The site to be covered on cyclo(L-leucyl-L-leucyl) synthase from Bacillus subtilis poses a problem of mixed chemistry. It is mostly helical, with aromatic and aliphatic side chains lying among many carboxylates and several arginines, so a binder has to deal with greasy and charged surface side by side. The binder here is a 67-residue minibinder that meets the site with two helices.

Target sequence: MTGMVTERRSVHFIAEALTENCREIFERRRHVLVGISPFNSRFSEDYIYRLIGWAKAQFKSVSVLLAGHEAANLLEALGTPRGKAERKVRKEVSRNRRFAERALVAHGGDPKAIHTFSDFIDNKAYQLLRQEVEHAFFEQPHFRHACLDMSREAIIGRARGVSLMMEEVSEDMLNLAVEYVIAELPFFIGAPDILEVEETLLAYHRPWKLGEKISNHEFSICMRPNQGYLIVQEMAQMLSEKRITSEG

Starting binder: KPPPGTPAGRRRALRADEIQRHFEFYFRFLHFFYVQAVEAGDEAKALKIYLLMIKATEDFIAEMGAL

The two are predicted to dock like this:
């Protein structure tokens, strides 16, 4: 093993705050909620290990958010029978929980700080935020459209093993998938009240187009002042370091 | 059926709550679009959604009964 391996193992995550308020929350480094989505090949055990390691190094405390049972709606939209879809979700969530637990333990975090949407079904803060999201969905056509657009992206992102074009996503598929979006949004806009922490950022690897519109006051839904969103991406620096190594 | 105070009983109760909340949202969702289809005079869409509302109710009953 050479010194190049040691130098090349530096953490290369880049974090980008959605708004100025998100940046201020990020600079305080108090708490992060790491989102791990089901049925996404990015979330290998190795990637989860590195991501949680980065989060633990950057923040005072780390929690992990896994999907709830509503993820079965995404598979059902793609044609998986409901019973099989539910079994696949349970297996996928259990797998991701084990990976997150191992990573938290390895990096000195709290392995009990791993949550699913279902853990909060009786939580008053979650219920109120869920009601706000549902109300906006039914009353505000622009918000409903934005939620359905997120549903379309979620379906397309899970259709990699199936050739599926944007125009092939039917209304029935969107209707099944949108509940997943509705179920997760409370953690994007008001997670501190749900988790009983002072402030947090939801960390995920994708830009959040709906969140940009929310932040521009396009809807009745608002991010709470103590809620942020952080785009966290593993950079291609490891690939350029690999090319430098092979040339040397 | 597992006693309510056990870990298995708690998992069964959580599952019942998940089924109930999904049904409540999905039925409301279908009804909202059913009314819009009726108001638009789109009889084919209204019938399709009505049949989905029936299926959602049947699925709910079956899932609750399987607990």
């Amino acid at each position: 093993m050479t010194g190049m391996v040691t130098e090349r193992r530096s953490v290369h995550f880049i974090a980008e705050a959605l708004t100025e308020n998100c940046r201020e929350i990020f600079e305080r480094r108090r708490h992060v909620l790491v989102g791990i989505s089901p049925f996404n090949s990015r979330f290998s055990e190795d990637y989860i290990y590195r991501l949680i390691g980065w989060a633990k190094a950057q923040f005072k405390s780390v929690s992990v958010l896994l999907a709830g049972h509503e993820a079965a709606n995404l598979l059902e939209a793609l044609g998986t029978p409901r019973g099989k879809a539910e079994r696949k979700v349970r297996k996928e969530v259990s797998r991701n929980r084990r990976f997150a637990e191992r990573a938290l333990v390895a990096h000195g975090g709290d392995p009990k700080a791993i949550h699913t949407f279902s853990d909060f079904i009786d939580n008053k803060a979650y219920q109120l935020l869920r009601q706000e999201v549902e109300h906006a969905f039914f009353e505000q056509p622009h918000f409903r459209h934005a939620c359905l657009d997120m549903s379309r992206e979620a379906i397309i992102g899970r259709a990699r093993g199936v050739s599926l074009m944007m125009e092939e996503v039917s209304e029935d598929m969107l209707n099944l998938a949108v509940e997943y979006v509705i179920a997760e949004l409370p953690f994007f806009i008001g997670a501190p009240d749900i988790l009983e922490v002072e402030e947090t950022l939801l960390a995920y690897h994708r830009p959040w187009k709906l969140g940009e519109k929310i932040s521009n006051h396009e809807f009745s839904i608002c991010m709470r002042p103590n809620q942020g969103y952080l785009i966290v991406q593993e950079m291609a620096q490891m690939l350029s370091e690999k090319r430098i190594t092979s040339e040397g | 059926k597992p006693p309510p105070g056990t870990p298995a009983g708690r998992r069964r109760a959580l599952r019942a709550d998940e089924i109930q909340r999904h049904f409540e949202f999905y039925f409301r969702f279908l009804h909202f679009f059913y009314v819009q289809a009726v108001e638009a005079g789109d009889e084919a869409k209204a019938l399709k959604i009505y049949l989905l509302m029936i299926k959602a109710t049947e699925d709910f009953i079956a899932e609750m009964g399987a607990l």

All the structures and binding effects described here are predicted by computation, and none has been measured.

## Variant 1: D17R and H22R

The mutations D17R and H22R, both on the binder's first helix, are strongly favored by the calculation over the starting design. Binder Asp17 lies against target Ile121, uncomfortably near the like charge of Asp122; arginine keeps the packing and turns that repulsion into a salt bridge. Binder Arg22 gives up the histidine's hydrogen bond to target Glu179 and reaches Asn73 and Glu76, though it sits against the positive Arg82. The charge reversal at 17 looks the cleaner gain, but neither mutation is tested alone. This variant becomes the current lead.

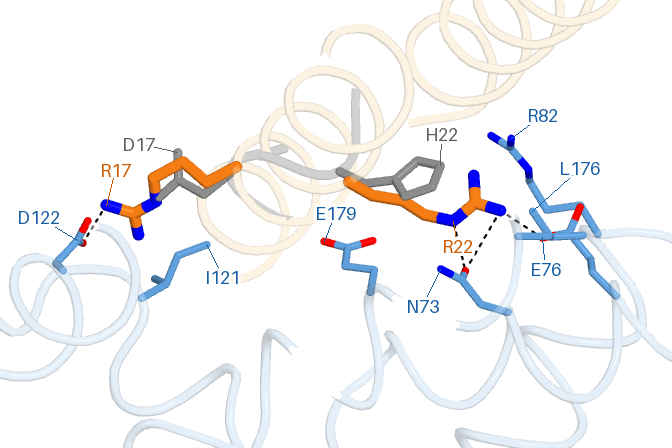
D17R and H22R among target Asn73, Glu76, Arg82, Ile121, Asp122 and Glu179, with old side chains gray, new ones orange and target residues blue. Here and below, any dashes link polar atoms that lie close in one sampled model; the discussion ignores those that don't recur across predictions.

## Variant 2: R21D and R22E

Making two neighbors acidic, with R21D and R22E, is expected to reduce affinity sharply. Binder Arg21 is close to target Arg130, and binder Arg22 to target Arg82, so carboxylates might seem suitable. Yet neither acid holds a steady contact, the links to target Asn73 and Glu76 disappear, and the binder sits differently. The site's many carboxylates may repel the added negative charge. The current lead stands.

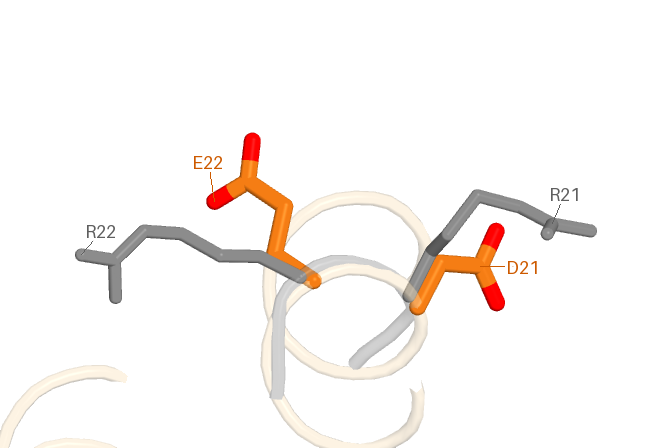
R21D and R22E, with the old binder superimposed on the new pose.

## Variant 3: R21Q and L52Q

R21Q, with L52Q on the second helix, is predicted to be helpful. Binder Arg21 only confronts the charge of target Arg130, whereas the neutral glutamine hydrogen-bonds to His69, Glu70 and Arg130 and rests against Ile121. An amide both donates and accepts hydrogen bonds, which probably suits this mixed corner. Binder Gln52 just grazes target Asp172, where leucine has no lasting contact. Both mutations are carried forward.

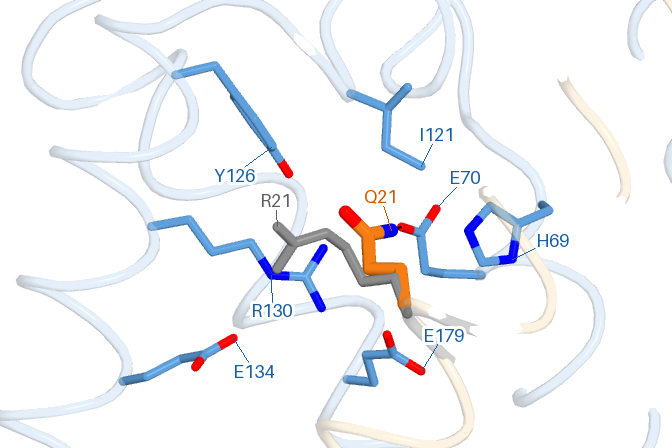
R21Q with surrounding target residues, including His69, Glu70, Ile121 and Arg130.

## Variant 4: R22H and E24R

The variant with R22H and E24R is slightly superior by the score. Binder residue 22 loses its salt bridges to target Glu76 and Glu86, but as histidine it hydrogen-bonds to both Arg82 and Glu179, plausibly without the charge penalty that arginine pays beside Arg82. Binder Arg24, replacing an unengaged glutamate, pairs with target Glu134 but approaches Arg130. Each mutation involves a trade, consistent with the small margin, and both enter the current lead.

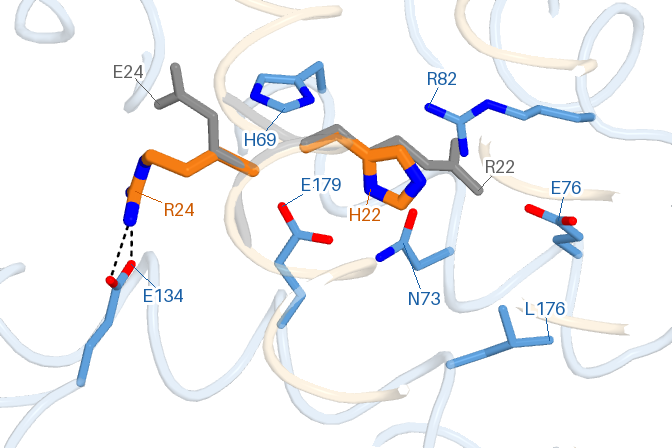
R22H and E24R near target Glu76, Arg82, Glu134 and Glu179.

## Variant 5: E18Y and Q21F

Introducing aromatic rings through E18Y and Q21F is predicted to be very harmful. Binder Glu18 hydrogen-bonds to target Ser118, and binder Gln21 to target His69 and Arg130. The rings still find surface to lie on, tyrosine at target Ser118 and Ile121 and phenylalanine at Ile121, Tyr126 and Arg130, but those hydrogen bonds are gone. Bulk appears to be a poor substitute for polar pairing here, and neither mutation is kept.

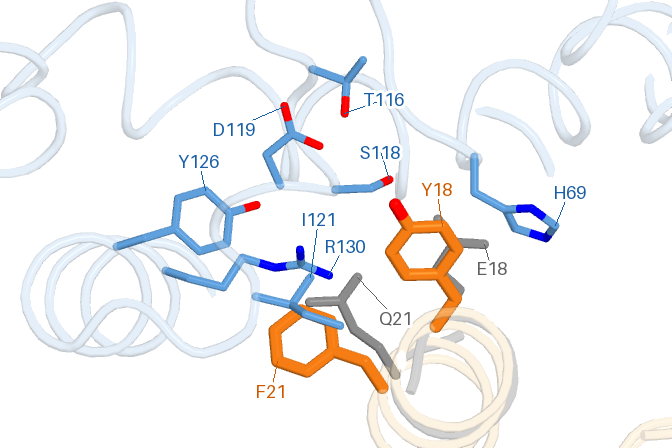
E18Y and Q21F beside target His69, Ser118, Ile121, Tyr126 and Arg130.

## Variant 6: H22R and K48R

The calculation disfavors H22R combined with K48R. Binder Arg22 again reaches target Asn73 and Glu76, at the cost of the histidine's bridge between Arg82 and Glu179. On the second helix, Arg48 fails to keep the lysine's salt bridge to target Asp172, and binder Lys45 also lets go of target Glu171. Either mutation could be responsible, and the current lead retains His22 and Lys48.

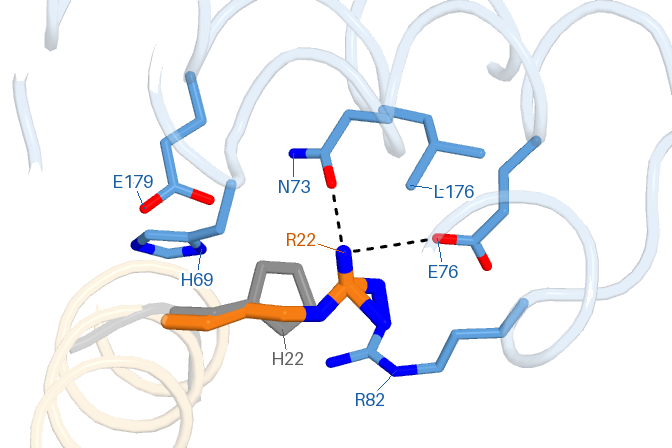
H22R with target Asn73, Glu76, Arg82 and Glu179.

## Variant 7: E18S and H22Q

With E18S and H22Q, the design is far inferior by the score. In the current lead, binder Glu18 contacts target His69 and Ser118, while binder His22 contacts target Arg82 and Glu179. The serine and glutamine land instead on target Asp172 and Asn175, respectively, because the whole binder has shifted. This suggests that the original pair helps set the register of the helix. The variant is dropped.

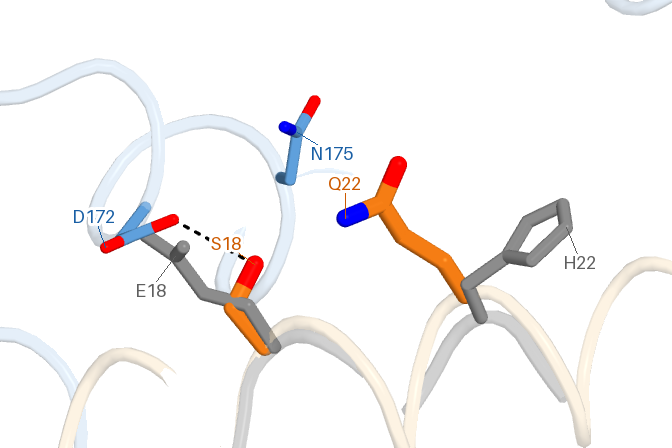
E18S and H22Q by target Asp172 and Asn175, with the old binder overlaid on the new pose.

## Variant 8: F29S and F33Q

Replacing two phenylalanines, through F29S and F33Q, is expected to reduce affinity greatly. Binder Phe29 nestles among target Phe137, Phe138, Asn175 and Val178, while binder Phe33 only brushes target Arg144. Without them the binder cannot be placed reliably, so there are no new contacts to interpret. Losing the well-packed Phe29 is the likelier cause, since serine is too small and polar to cover that patch. The current lead is unchanged.

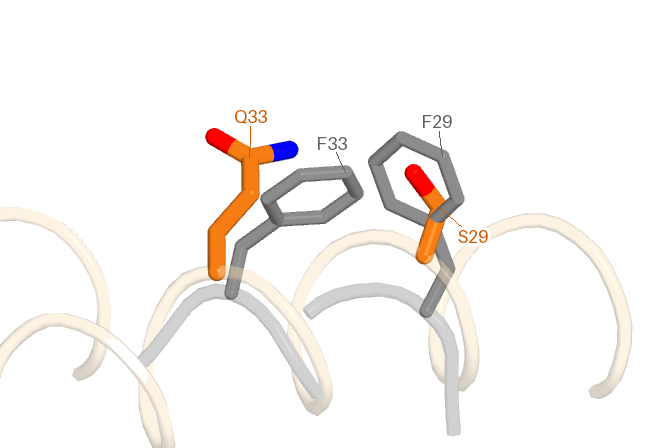
F29S and F33Q, with the old binder laid over the new pose.

## Variant 9: Q21I and H22Q

Q21I together with H22Q is strongly disfavored by the calculation. Binder Ile21 still touches target Ile121 but has no polar group to offer His69 or Arg130. Binder Gln22 hydrogen-bonds to target Asn73 and Arg82, though no longer to Glu179. Packing by binder Arg17, Glu18 and Tyr26 also suffers, which suggests that the helix seats less well along its length. Both mutations are discarded.

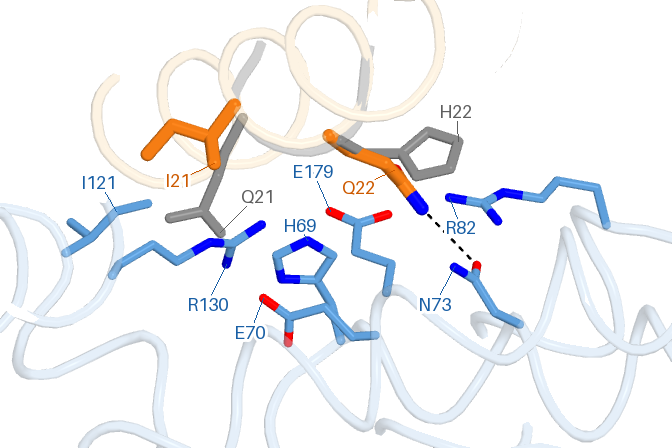
Q21I and H22Q among target His69, Asn73, Arg82, Ile121, Arg130 and Glu179.

## Variant 10: R24H and Y26Q

The pair R24H and Y26Q is predicted to be harmless, with no clear benefit. Binder residue 24 loses its salt bridge to target Glu134, along with its awkward approach to Arg130, and binder residue 26 leaves target Leu176. Neither replacement finds a stable partner, although binder Gln52 gains a hydrogen bond to target Asp172. The lost contacts may be minor, or the changes may offset each other. The current lead keeps Arg24 and Tyr26.

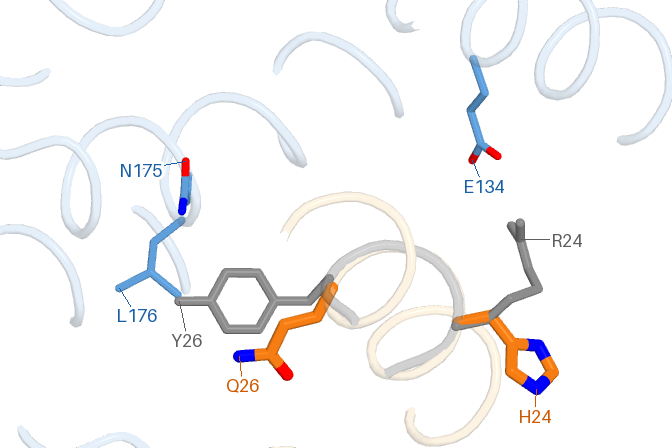
R24H and Y26Q with target Glu134, Asn175 and Leu176.

## Variant 11: F25R and F29H

A large reduction in affinity is expected from F25R and F29H. Binder Phe25 lies against target Phe138, Ile182, Glu134 and Glu179. Arginine forms salt bridges with those glutamates, but abandons the nonpolar partners and crowds Arg130. Binder His29 stays on target Phe137 and Phe138 while losing Asn175 and Val178. The ion pairs apparently cannot repay the lost hydrophobic burial, and both phenylalanines stay in the current lead.

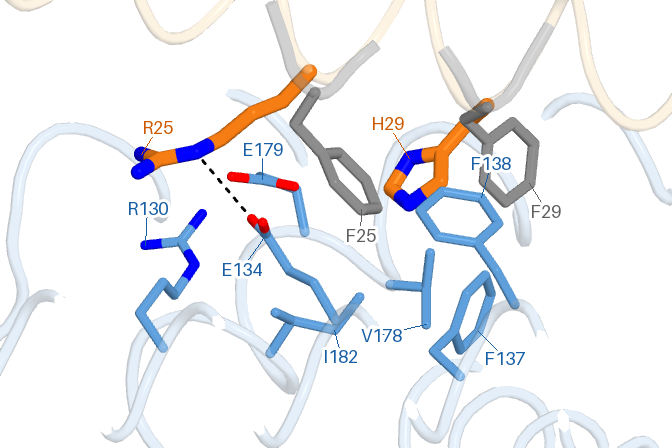
F25R and F29H against target Arg130, Glu134, Phe137, Phe138, Val178, Glu179 and Ile182.

## Variant 12: F33D and I49Y

F33D and I49Y together are expected to enhance affinity. Binder Phe33 merely skims target Arg144, whereas aspartate hydrogen-bonds to Asn175. On the second helix, Ile49 has no steady partner, and tyrosine reaches out to hydrogen-bond with target Glu171. Binder Phe25 also gains packing against target Phe137. The benefit plausibly comes from giving underused hydrophobic positions groups that match the polar rim, though the two contributions cannot be separated. This variant becomes the current lead.

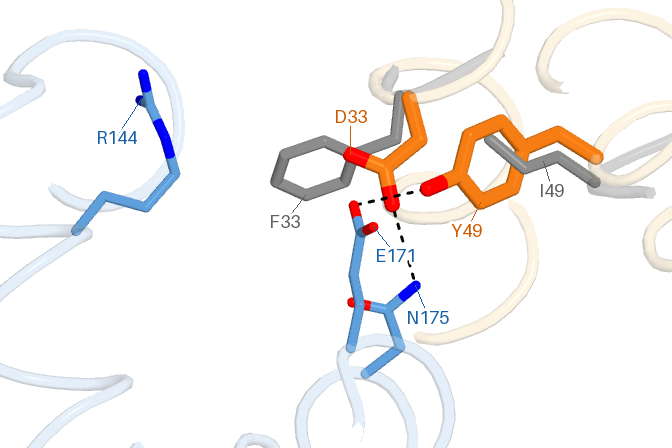
F33D and I49Y near target Arg144, Glu171 and Asn175.

## Variant 13: R17K and F29Q

By the score, R17K with F29Q is far inferior. In the current lead, binder Arg17 pairs with target Asp122, and binder Phe29 fits against target Phe137, Phe138, Leu148, Asn175 and Val178. The variant has no dependable placement on the target. Since lysine preserves the charge at 17, suspicion falls on the missing ring at 29, as in variant 8. Neither mutation is carried forward.

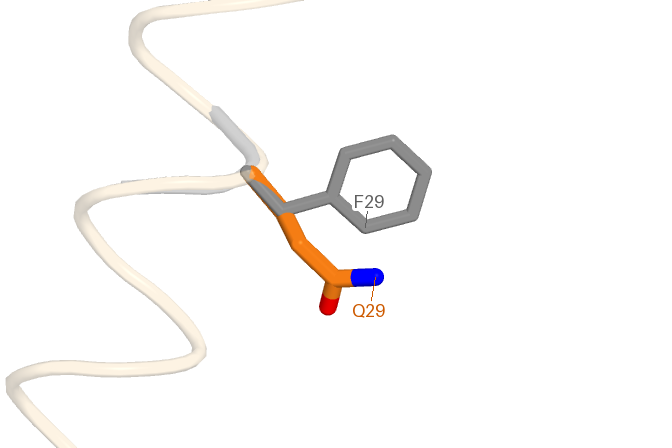
F29Q, with the old binder superimposed on the new pose.

## Variant 14: Q21R and Y49K

Q21R and Y49K, taken together, are neither favored nor disfavored by the calculation. Binder Arg21 exchanges the glutamine's hydrogen bonds to target His69 and Arg130 for a salt bridge to Glu70, and brings positive charge back beside Arg130. Binder Lys49 swaps the tyrosine's bond to target Glu171 for a salbridge-forming approach to Asp172 and a hydrogen bond to Asn175. Gains and losses seem to balance, and the current lead stands.

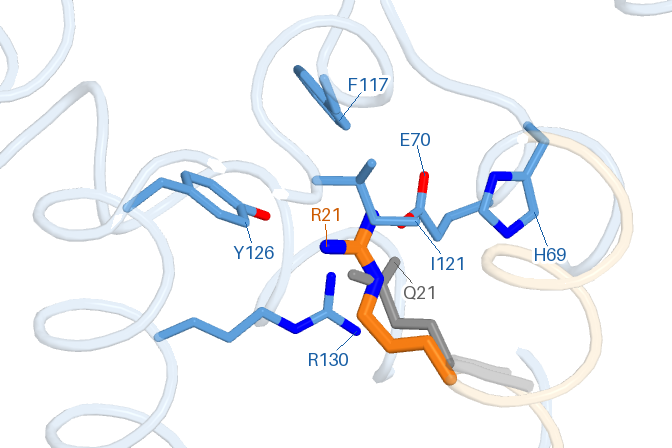
Q21R with target His69, Glu70, Ile121 and Arg130.

## What this target asks of a binder

The best design overall is variant 12, which is far superior to the start by the score and has a confidently predicted interface. It carries D17R, R21Q, E24R, F33D, I49Y and L52Q.

Final binder: KPPPGTPAGRRRALRAREIQQHFRFYFRFLHFDYVQAVEAGDEAKALKYYLQMIKATEDFIAEMGAL

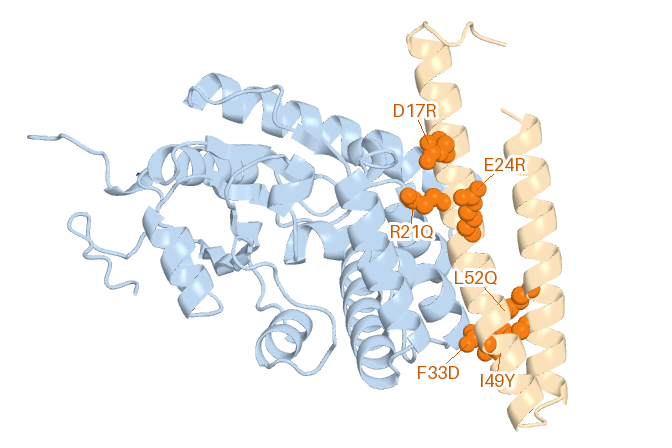
The whole final complex, with the target pale blue, the binder pale orange and side chains that differ from the start as orange spheres.

The predictions favor an aromatic center on the binder's first helix, with Phe25 and Phe29 covering target Phe137, Phe138, Leu148, Val178 and Ile182. Every variant that puts a polar residue at either position fares much worse, even when it gains salt bridges.

Around that center, they favor matched polar groups: a positive residue at binder position 17 for target Asp122, glutamate at 18 for Ser118, glutamine at 21 for His69 and Arg130, and histidine at 22 between Arg82 and Glu179. Arginine is a workable alternative at 21 alongside Lys49, and appears somewhat less suitable at 22. The target's rim of Glu171, Asp172 and Asn175 suits lysines at binder positions 45 and 48 and hydrogen-bonding side chains at 33, 49 and 52, while 24 and 26 look more forgiving.

Because the mutations come in pairs, these preferences for single positions remain inferences. The calculations argue against stripping the central rings, placing acids at both 21 and 22, and trading the hydrogen bonds at 18 and 21 for nonpolar bulk.